# A nanobody meets a bacterial DUF6883 protein

The target, a bacterial DUF6883 domain-containing protein: MKPVPATAVVALQLEIGYAMKIPNADRAVIDAGKLVDYLLNPEHRRGGSKAALLISFGYSSAAWQQLEEALRRDHLSQDVFRVRQSAYGTRYEIRAHLSTPIGQPLMLRSVWQVDTGTDVPRFITAYPD

The starting nanobody: QVQLVESGGGLVQAGGSLRLSCAASGAVDDISQMTWFRQAPGKEREFVAAVIWVFGRTTYLPSVKGRFTISRDNAKNTVYLQMSSLKPEDTAVYYCGGSEYLRRRRASEIDYWGQGTQVTVSS

This is the structural model for those sequences.
């Protein structure tokens, strides 16, 4: 076992002190159409390059549930990377690796929103880091 | 871009109190956290306190915890540092910093800086 210097322990504790998680992550809504028709649709006008990338890592629209499960497992559990107020609510960004069917992790940023007057995050989009 | 302007510094006797203000203007919706740093003569800028802009969650340098309070007024786009029980070792230029991302506590990680305000604590 390697000893950790006292200054490194203090610095680590300070960094942890203001981390946050996305609220109500266990109740988050991921619209299947957003995955099937956008993120996994290589013919989508604005999202086709994202879809091509995700497909190259082994995802498919036919098995869209694999992408939903990966987003819940690998992203919703992570610390929030950025938080902003939007016109329609609070937006959260998470930056983390996504486990993929081919076994190679993909660094991804996912965007979630809690609409004004609600308390449940919903999936907005994702893109490569 | 975001502009930050500090105020409220000055000379105070040990044991006294001061409240620093940092007014933010410009693209303030891009800010995830606001931070206070300080720089004593001959030393590097040191993290003092931070607040998550949207939720108000705070963290502090251990040596100031219990004596300093960071707060925000989002309607005024302003962050405060209430300093109490001031000690001569708190003497420094205090800087307001803003970051687009969370968990930024090193000076090199701060996206926007104010001009600084001098705090001098006499014994």
């Amino acid at each position: 076992m390697k000893p950790v210097p006292a200054t490194a322990v203090v610095a680590l504790q300070l960094e942890i002190g203001y981390a946050m998680k996305i609220p109500n992550a266990d109740r988050a809504v991921i619209d299947a159409g957003k995955l099937v028709d956008y993120l996994l649709n290589p013919e989508h006008r604005r999202g086709g390059s994202k879809a091509a990338l995700l497909i190259s890592f082994g995802y498919s629209s036919a098995a869209w549930q694999q992408l939903e499960e990966a987003l819940r497992r690998d992203h919703l559990s992570q610390d929030v990377f950025r938080v902003r107020q939007s016109a329609y609510g609070t937006r959260y960004e998470i930056r983390a690796h996504l486990s993929t069917p081919i076994g190679q992790p993909l660094m991804l940023r996912s965007v979630w929103q809690v609409d004004t007057g609600t308390d449940v995050p919903r999936f907005i989009t994702a893109y490569p880091d | 871009q975001v502009q930050l302007v500090e105020s409220g510094g000055g000379l105070v006797q040990a044991g006294g109190s001061l409240r620093l203000s940092c007014a933010a203007s410009g693209a303030v919706d891009d800010i995830s956290q606001m931070t206070w740093f300080r720089q004593a003569p001959g030393k590097e800028r040191e993290f003092v306190a931070a607040v998550i802009w949207v939720f108000g969650r705070t963290t502090y340098l251990p040596s100031v915890k219990g004596r300093f309070t960071i707060s925000r007024d989002n309607a005024k786009n302003t962050v405060y540092l209430q300093m109490s029980s001031l000690k001569p070792e708190d003497t420094a230029v205090y800087y307001c910093g803003g970051s687009e991302y969370l968990r930024r506590r090193r000076a090199s990680e701060i996206d926007y800086w104010g001009q600084g305000t001098q705090v001098t604590v006499s014994s």

The site on the target combines the end of a helix, a loop carrying Tyr18, Ala19 and Met20, and a strand running from Phe81 to Ser86. Numbering is sequential along each chain rather than by an antibody scheme. Every structure and outcome here is computed, not measured.

Each variant makes two swaps in the best design so far, initially the starting nanobody, and is compared with it.

## CDR3 and its neighbors along the target strand

The first variant changes Glu100 to Tyr and Leu102 to Thr. Glu100 forms a salt bridge with target Arg82, while Leu102 nestles against target Met20, Val80 and Val83 and shares a backbone hydrogen bond with Phe81. The swaps are predicted to make the binder far inferior. No reliable placement emerges, perhaps because a charge pair and hydrophobic packing go at once.

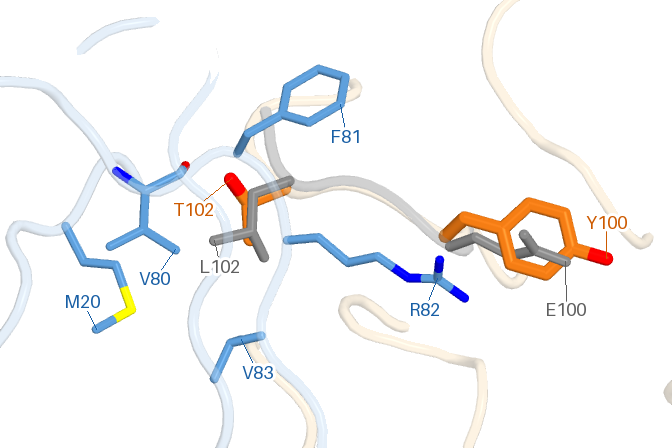
Glu100 to Tyr and Leu102 to Thr on the earlier pose near target Met20 and Arg82, with old side chains gray, new ones orange and target residues blue. These views use one predicted model apiece and draw its polar contacts as dashes; the discussion ignores those that don't recur across predictions.

Next, Asp30 to Glu lengthens a salt-bridge partner of target Arg82, and Val54 to Glu replaces a contact with target Val83 and Arg84. The pair is expected to be very detrimental to binding. The pose becomes uncertain, and a charge beside the nonpolar Val83 is a plausible cause.

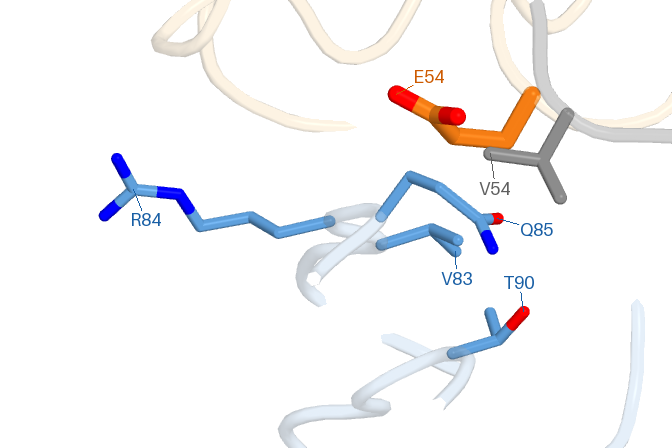
Val54 to Glu beside target Val83 and Arg84.

Asp29 to Met alters a residue that only grazes target Arg84, while Leu102 to His revisits the contact with target Met20, Val80 and Val83. The predicted outcome is a much less stable complex. Its geometry is unresolved, but histidine's polar ring may fit this greasy patch poorly.

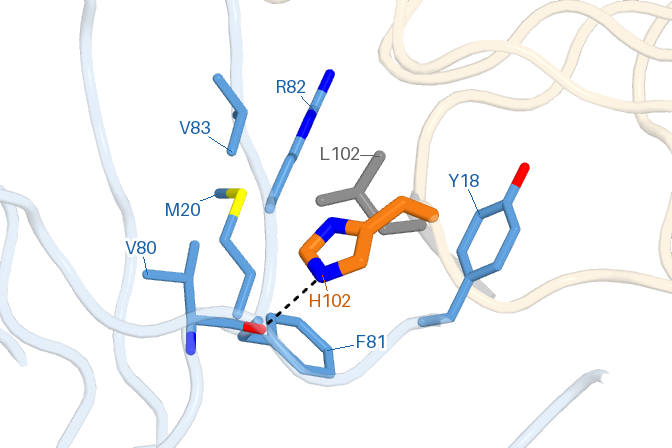
Leu102 to His among target Met20, Val80 and Val83.

Leu102 to Asp changes the same contact, alongside Ser32 to Ala at a residue that hydrogen-bonds to the backbone of target Val83. What the swaps do is sharply reduce modelled binding. No dependable pose remains, plausibly because aspartate is costly to bury and alanine has no hydroxyl.

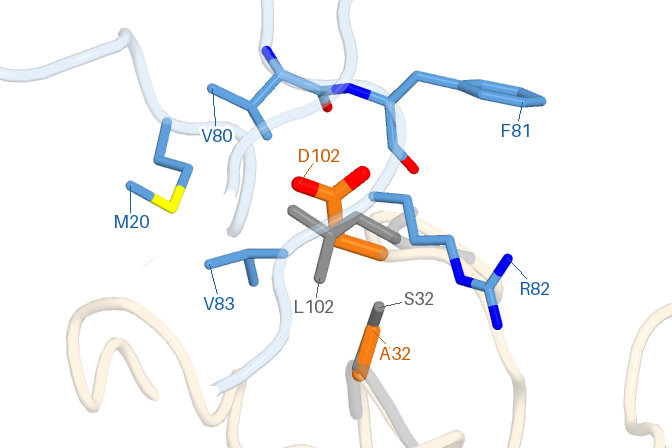
Leu102 to Asp and Ser32 to Ala on the earlier pose, near target Met20, Val80 and Val83.

Tyr101 to Phe trims a ring lying against target Phe81 and Arg82, and Arg106 to Thr changes a residue with no consistent partner. With both in place, predicted affinity is lower. The new contacts are uncertain, so whether the lost hydroxyl or the lost charge matters is unclear.

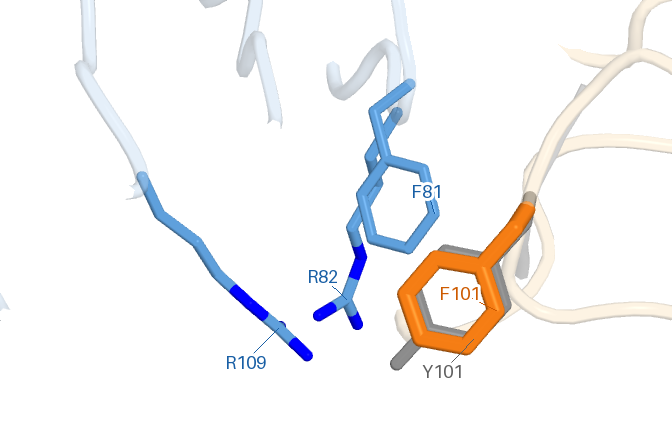
Tyr101 to Phe beside target Phe81, Arg82 and Arg109.

Phe55 to Glu and Leu102 to Gln both change neighbors of target Met20, with Phe55 also touching target Tyr92. In predicted binding, this variant is far inferior. It finds no clear placement, which suggests that the surface around Met20 needs some hydrophobic cover.

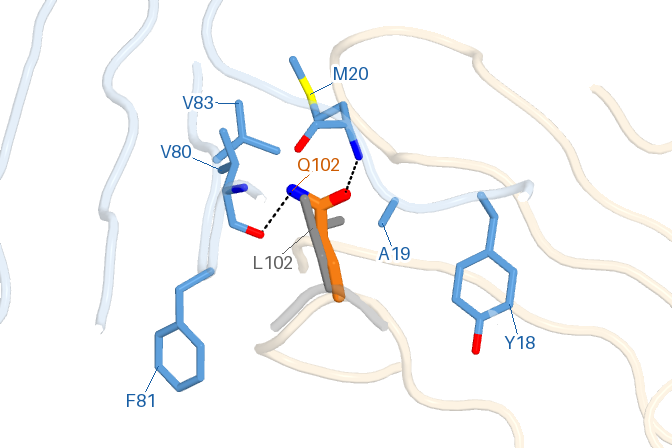
Leu102 to Gln among target Met20, Val80 and Val83.

## CDR1, CDR2 and the target's Tyr18 loop

Asp29 to Ile and Thr58 to Ala sit at the rim, where the old residues brush target Arg84 and Gly17, respectively. The pair is expected to benefit binding, and both swaps carry forward. Ile29 skims target Arg84 and Gln85, Ala58 stays marginal, and the binder's Glu100 loses its backbone hydrogen bond to target Arg82. These contacts do not explain the gain.

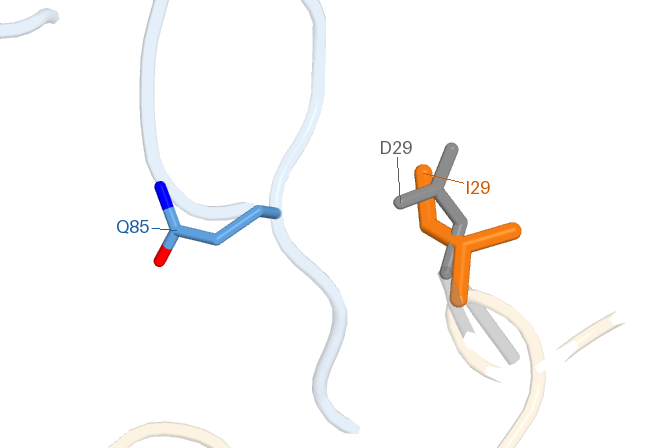
Asp29 to Ile beside target Gln85.

Ile52 to Phe enlarges a residue resting on target Gly17 and Met20, while Phe55 to Asn removes the ring against target Met20 and Tyr92. The computed outcome is a more stable complex, making this the best design so far.

The nanobody shifts: Phe52 spans target Tyr18, Ala19 and Met20, and Asn55 hardly reaches Met20. The binder's Gln33 gains a hydrogen bond to target Tyr18, its Val54 meets Met20 and its Ile29 settles against Gln85, though some other packing is lost. A ring at position 52 may cover the loop well enough to make one at 55 unnecessary.

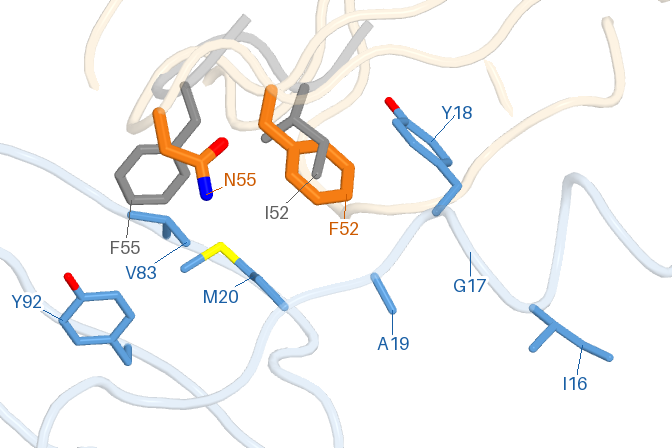
Ile52 to Phe and Phe55 to Asn near target Tyr18, Ala19, Met20 and Tyr92.

Ala50 to Leu adds bulk against target Tyr18, and Phe52 to Leu replaces the ring spanning that loop. Together they greatly reduce predicted binding. Both leucines touch Tyr18, but position 52 lets go of target Ala19 and Met20. The binder's Gln33 also loses its hold on Tyr18, and its Arg103 loses a hydrogen bond to the backbone of target Glu15. Leu52 probably covers too little, and Leu50 may crowd Gln33 out.

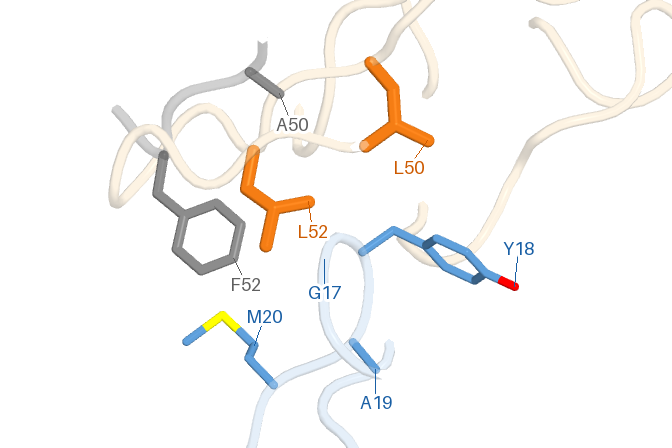
Ala50 to Leu and Phe52 to Leu beside target Tyr18, Ala19 and Met20.

## Along the target strand from Phe81 to Gln85

Ile29 to Gln changes the residue against target Gln85, and Tyr101 to Leu the one against target Phe81 and Arg82. Once they are in, computed affinity is lower. Gln29 makes only glancing contact with the strand, Leu101 keeps both partners, and the binder's Arg105 gains a hydrogen bond to the backbone of target Leu14. Looser packing at 29 or the missing tyrosine may outweigh that bond.

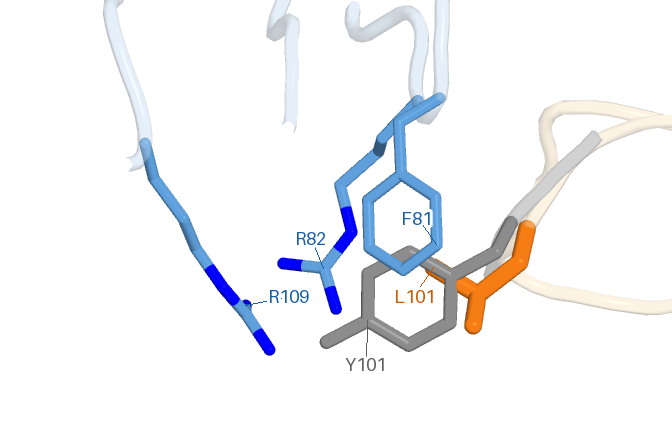
Tyr101 to Leu beside target Phe81 and Arg82.

Ser32 to Tyr and Tyr101 to Trp enlarge, respectively, the hydrogen-bond partner of target Val83 and the ring on target Phe81 and Arg82. The resulting binder is predicted to be far inferior. Its pose is unreliable, possibly because the bulkier side chains hold it away from the strand.

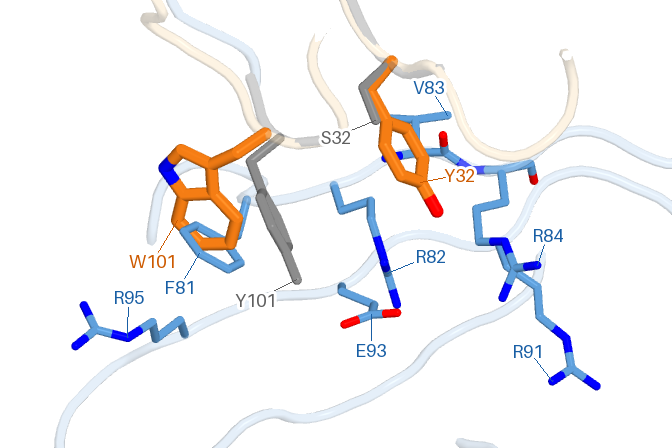
Ser32 to Tyr and Tyr101 to Trp on the earlier pose, along target Phe81 to Arg84.

## Across the target's loop and strand

Val54 to His changes a residue tucked against target Met20, Val83 and Gln85, while Arg104 to Phe changes one that now only brushes target Phe81. This is expected to be highly detrimental to binding. The new contacts cannot be trusted, but histidine may be too wide or polar for valine's niche.

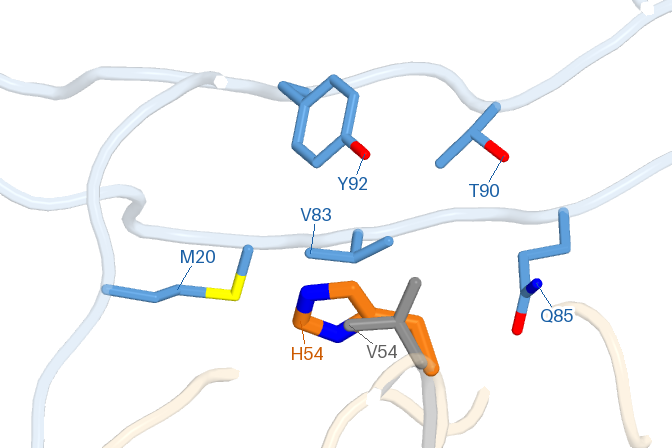
Val54 to His on the earlier pose, among target Met20, Val83 and Gln85.

Thr59 to Arg replaces a contact with target Tyr18, and Arg104 to Gly removes the side chain near target Phe81. The modelled outcome is a strongly destabilized complex with no settled pose. Arginine may crowd Tyr18, or glycine may loosen CDR3. Since both variants lacking Arg104 fare badly, it could matter more than its light contact suggests.

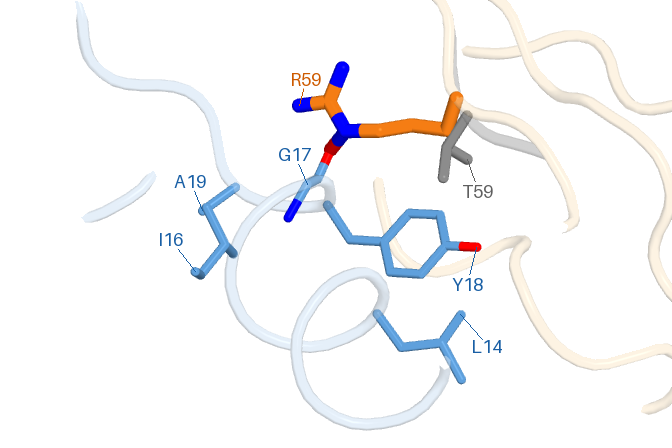
Thr59 to Arg near target Leu14, Gly17 and Tyr18.

Val54 to Ile adds a carbon beside target Met20, Val83 and Gln85, and Arg57 to Ile gives up hydrogen bonds to the backbone of target Gly17 and Ala19. What these swaps do is boost predicted binding, and both are kept. Ile54 retains valine's partners, while Ile57 leans on target Tyr18. A snugger hydrophobic fit may more than repay the lost bonds.

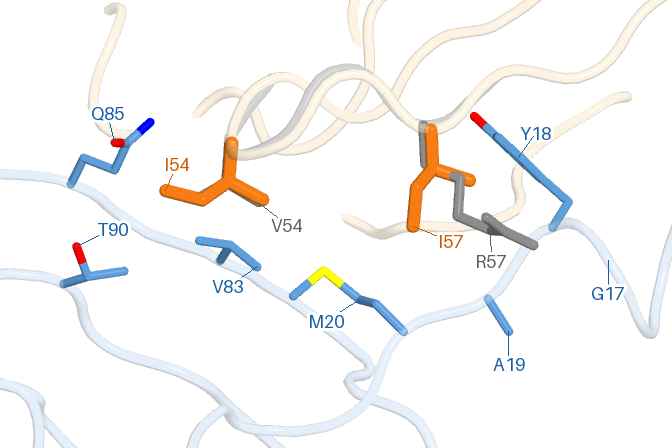
Val54 to Ile and Arg57 to Ile near target Tyr18, Met20, Val83 and Gln85.

Ile31 to Phe enlarges a residue just reaching target Val83, and Tyr101 to Trp again alters the ring on target Phe81 and Arg82. With these in the sequence, expected affinity is far lower. No convincing pose emerges. Tryptophan may not fit here, although it is never tried alone.

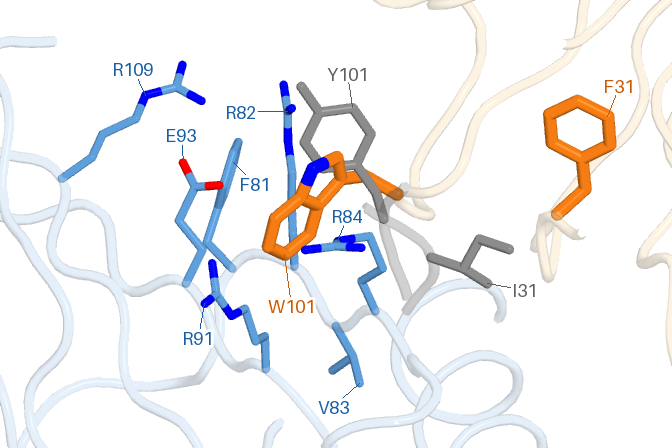
Ile31 to Phe and Tyr101 to Trp along target Phe81 to Arg84.

## The whole interface

The best design overall: QVQLVESGGGLVQAGGSLRLSCAASGAVIDISQMTWFRQAPGKEREFVAAVFWINGIATYLPSVKGRFTISRDNAKNTVYLQMSSLKPEDTAVYYCGGSEYLRRRRASEIDYWGQGTQVTVSS

It carries Asp29 to Ile, Ile52 to Phe, Val54 to Ile, Phe55 to Asn, Arg57 to Ile and Thr58 to Ala. It is predicted to bind far better than the starting nanobody, with moderate confidence in the modelled interface.

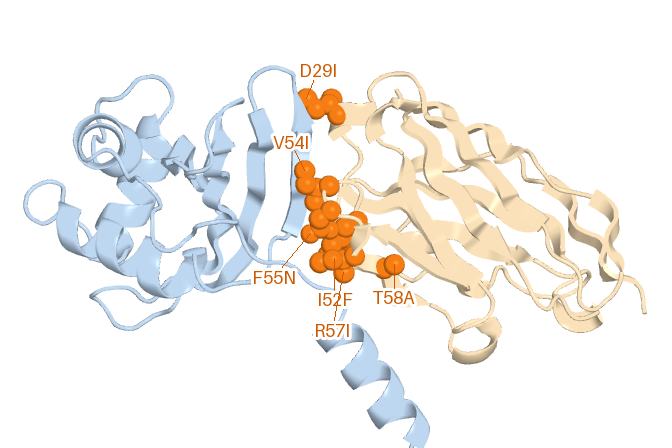
The final complex, with the target pale blue, the binder pale orange and the changed side chains as orange spheres.

So what does this target want? Because every swap comes paired, lessons about single positions are inferences. The predictions favor hydrophobic cover from target Tyr18 to Met20: an aromatic ring at binder position 52, branched nonpolar side chains at 54 and 57, compact residues at 50 and 59, and a hydrogen bond from Gln33.

Along the target strand, they favor the binder's Leu102, Tyr101 and Ile29 for packing, with a small hydrogen-bonding residue at 32. Salt bridges surround these contacts, joining binder Asp30 to target Arg84, binder Glu100 to target Arg82, and binder Arg103 to target Glu15 and Asp79.

The predictions argue against polar or charged side chains at binder positions 54 and 102, extra bulk at 31, 32, 50 or 59, and replacing the binder's Tyr101 or Arg104.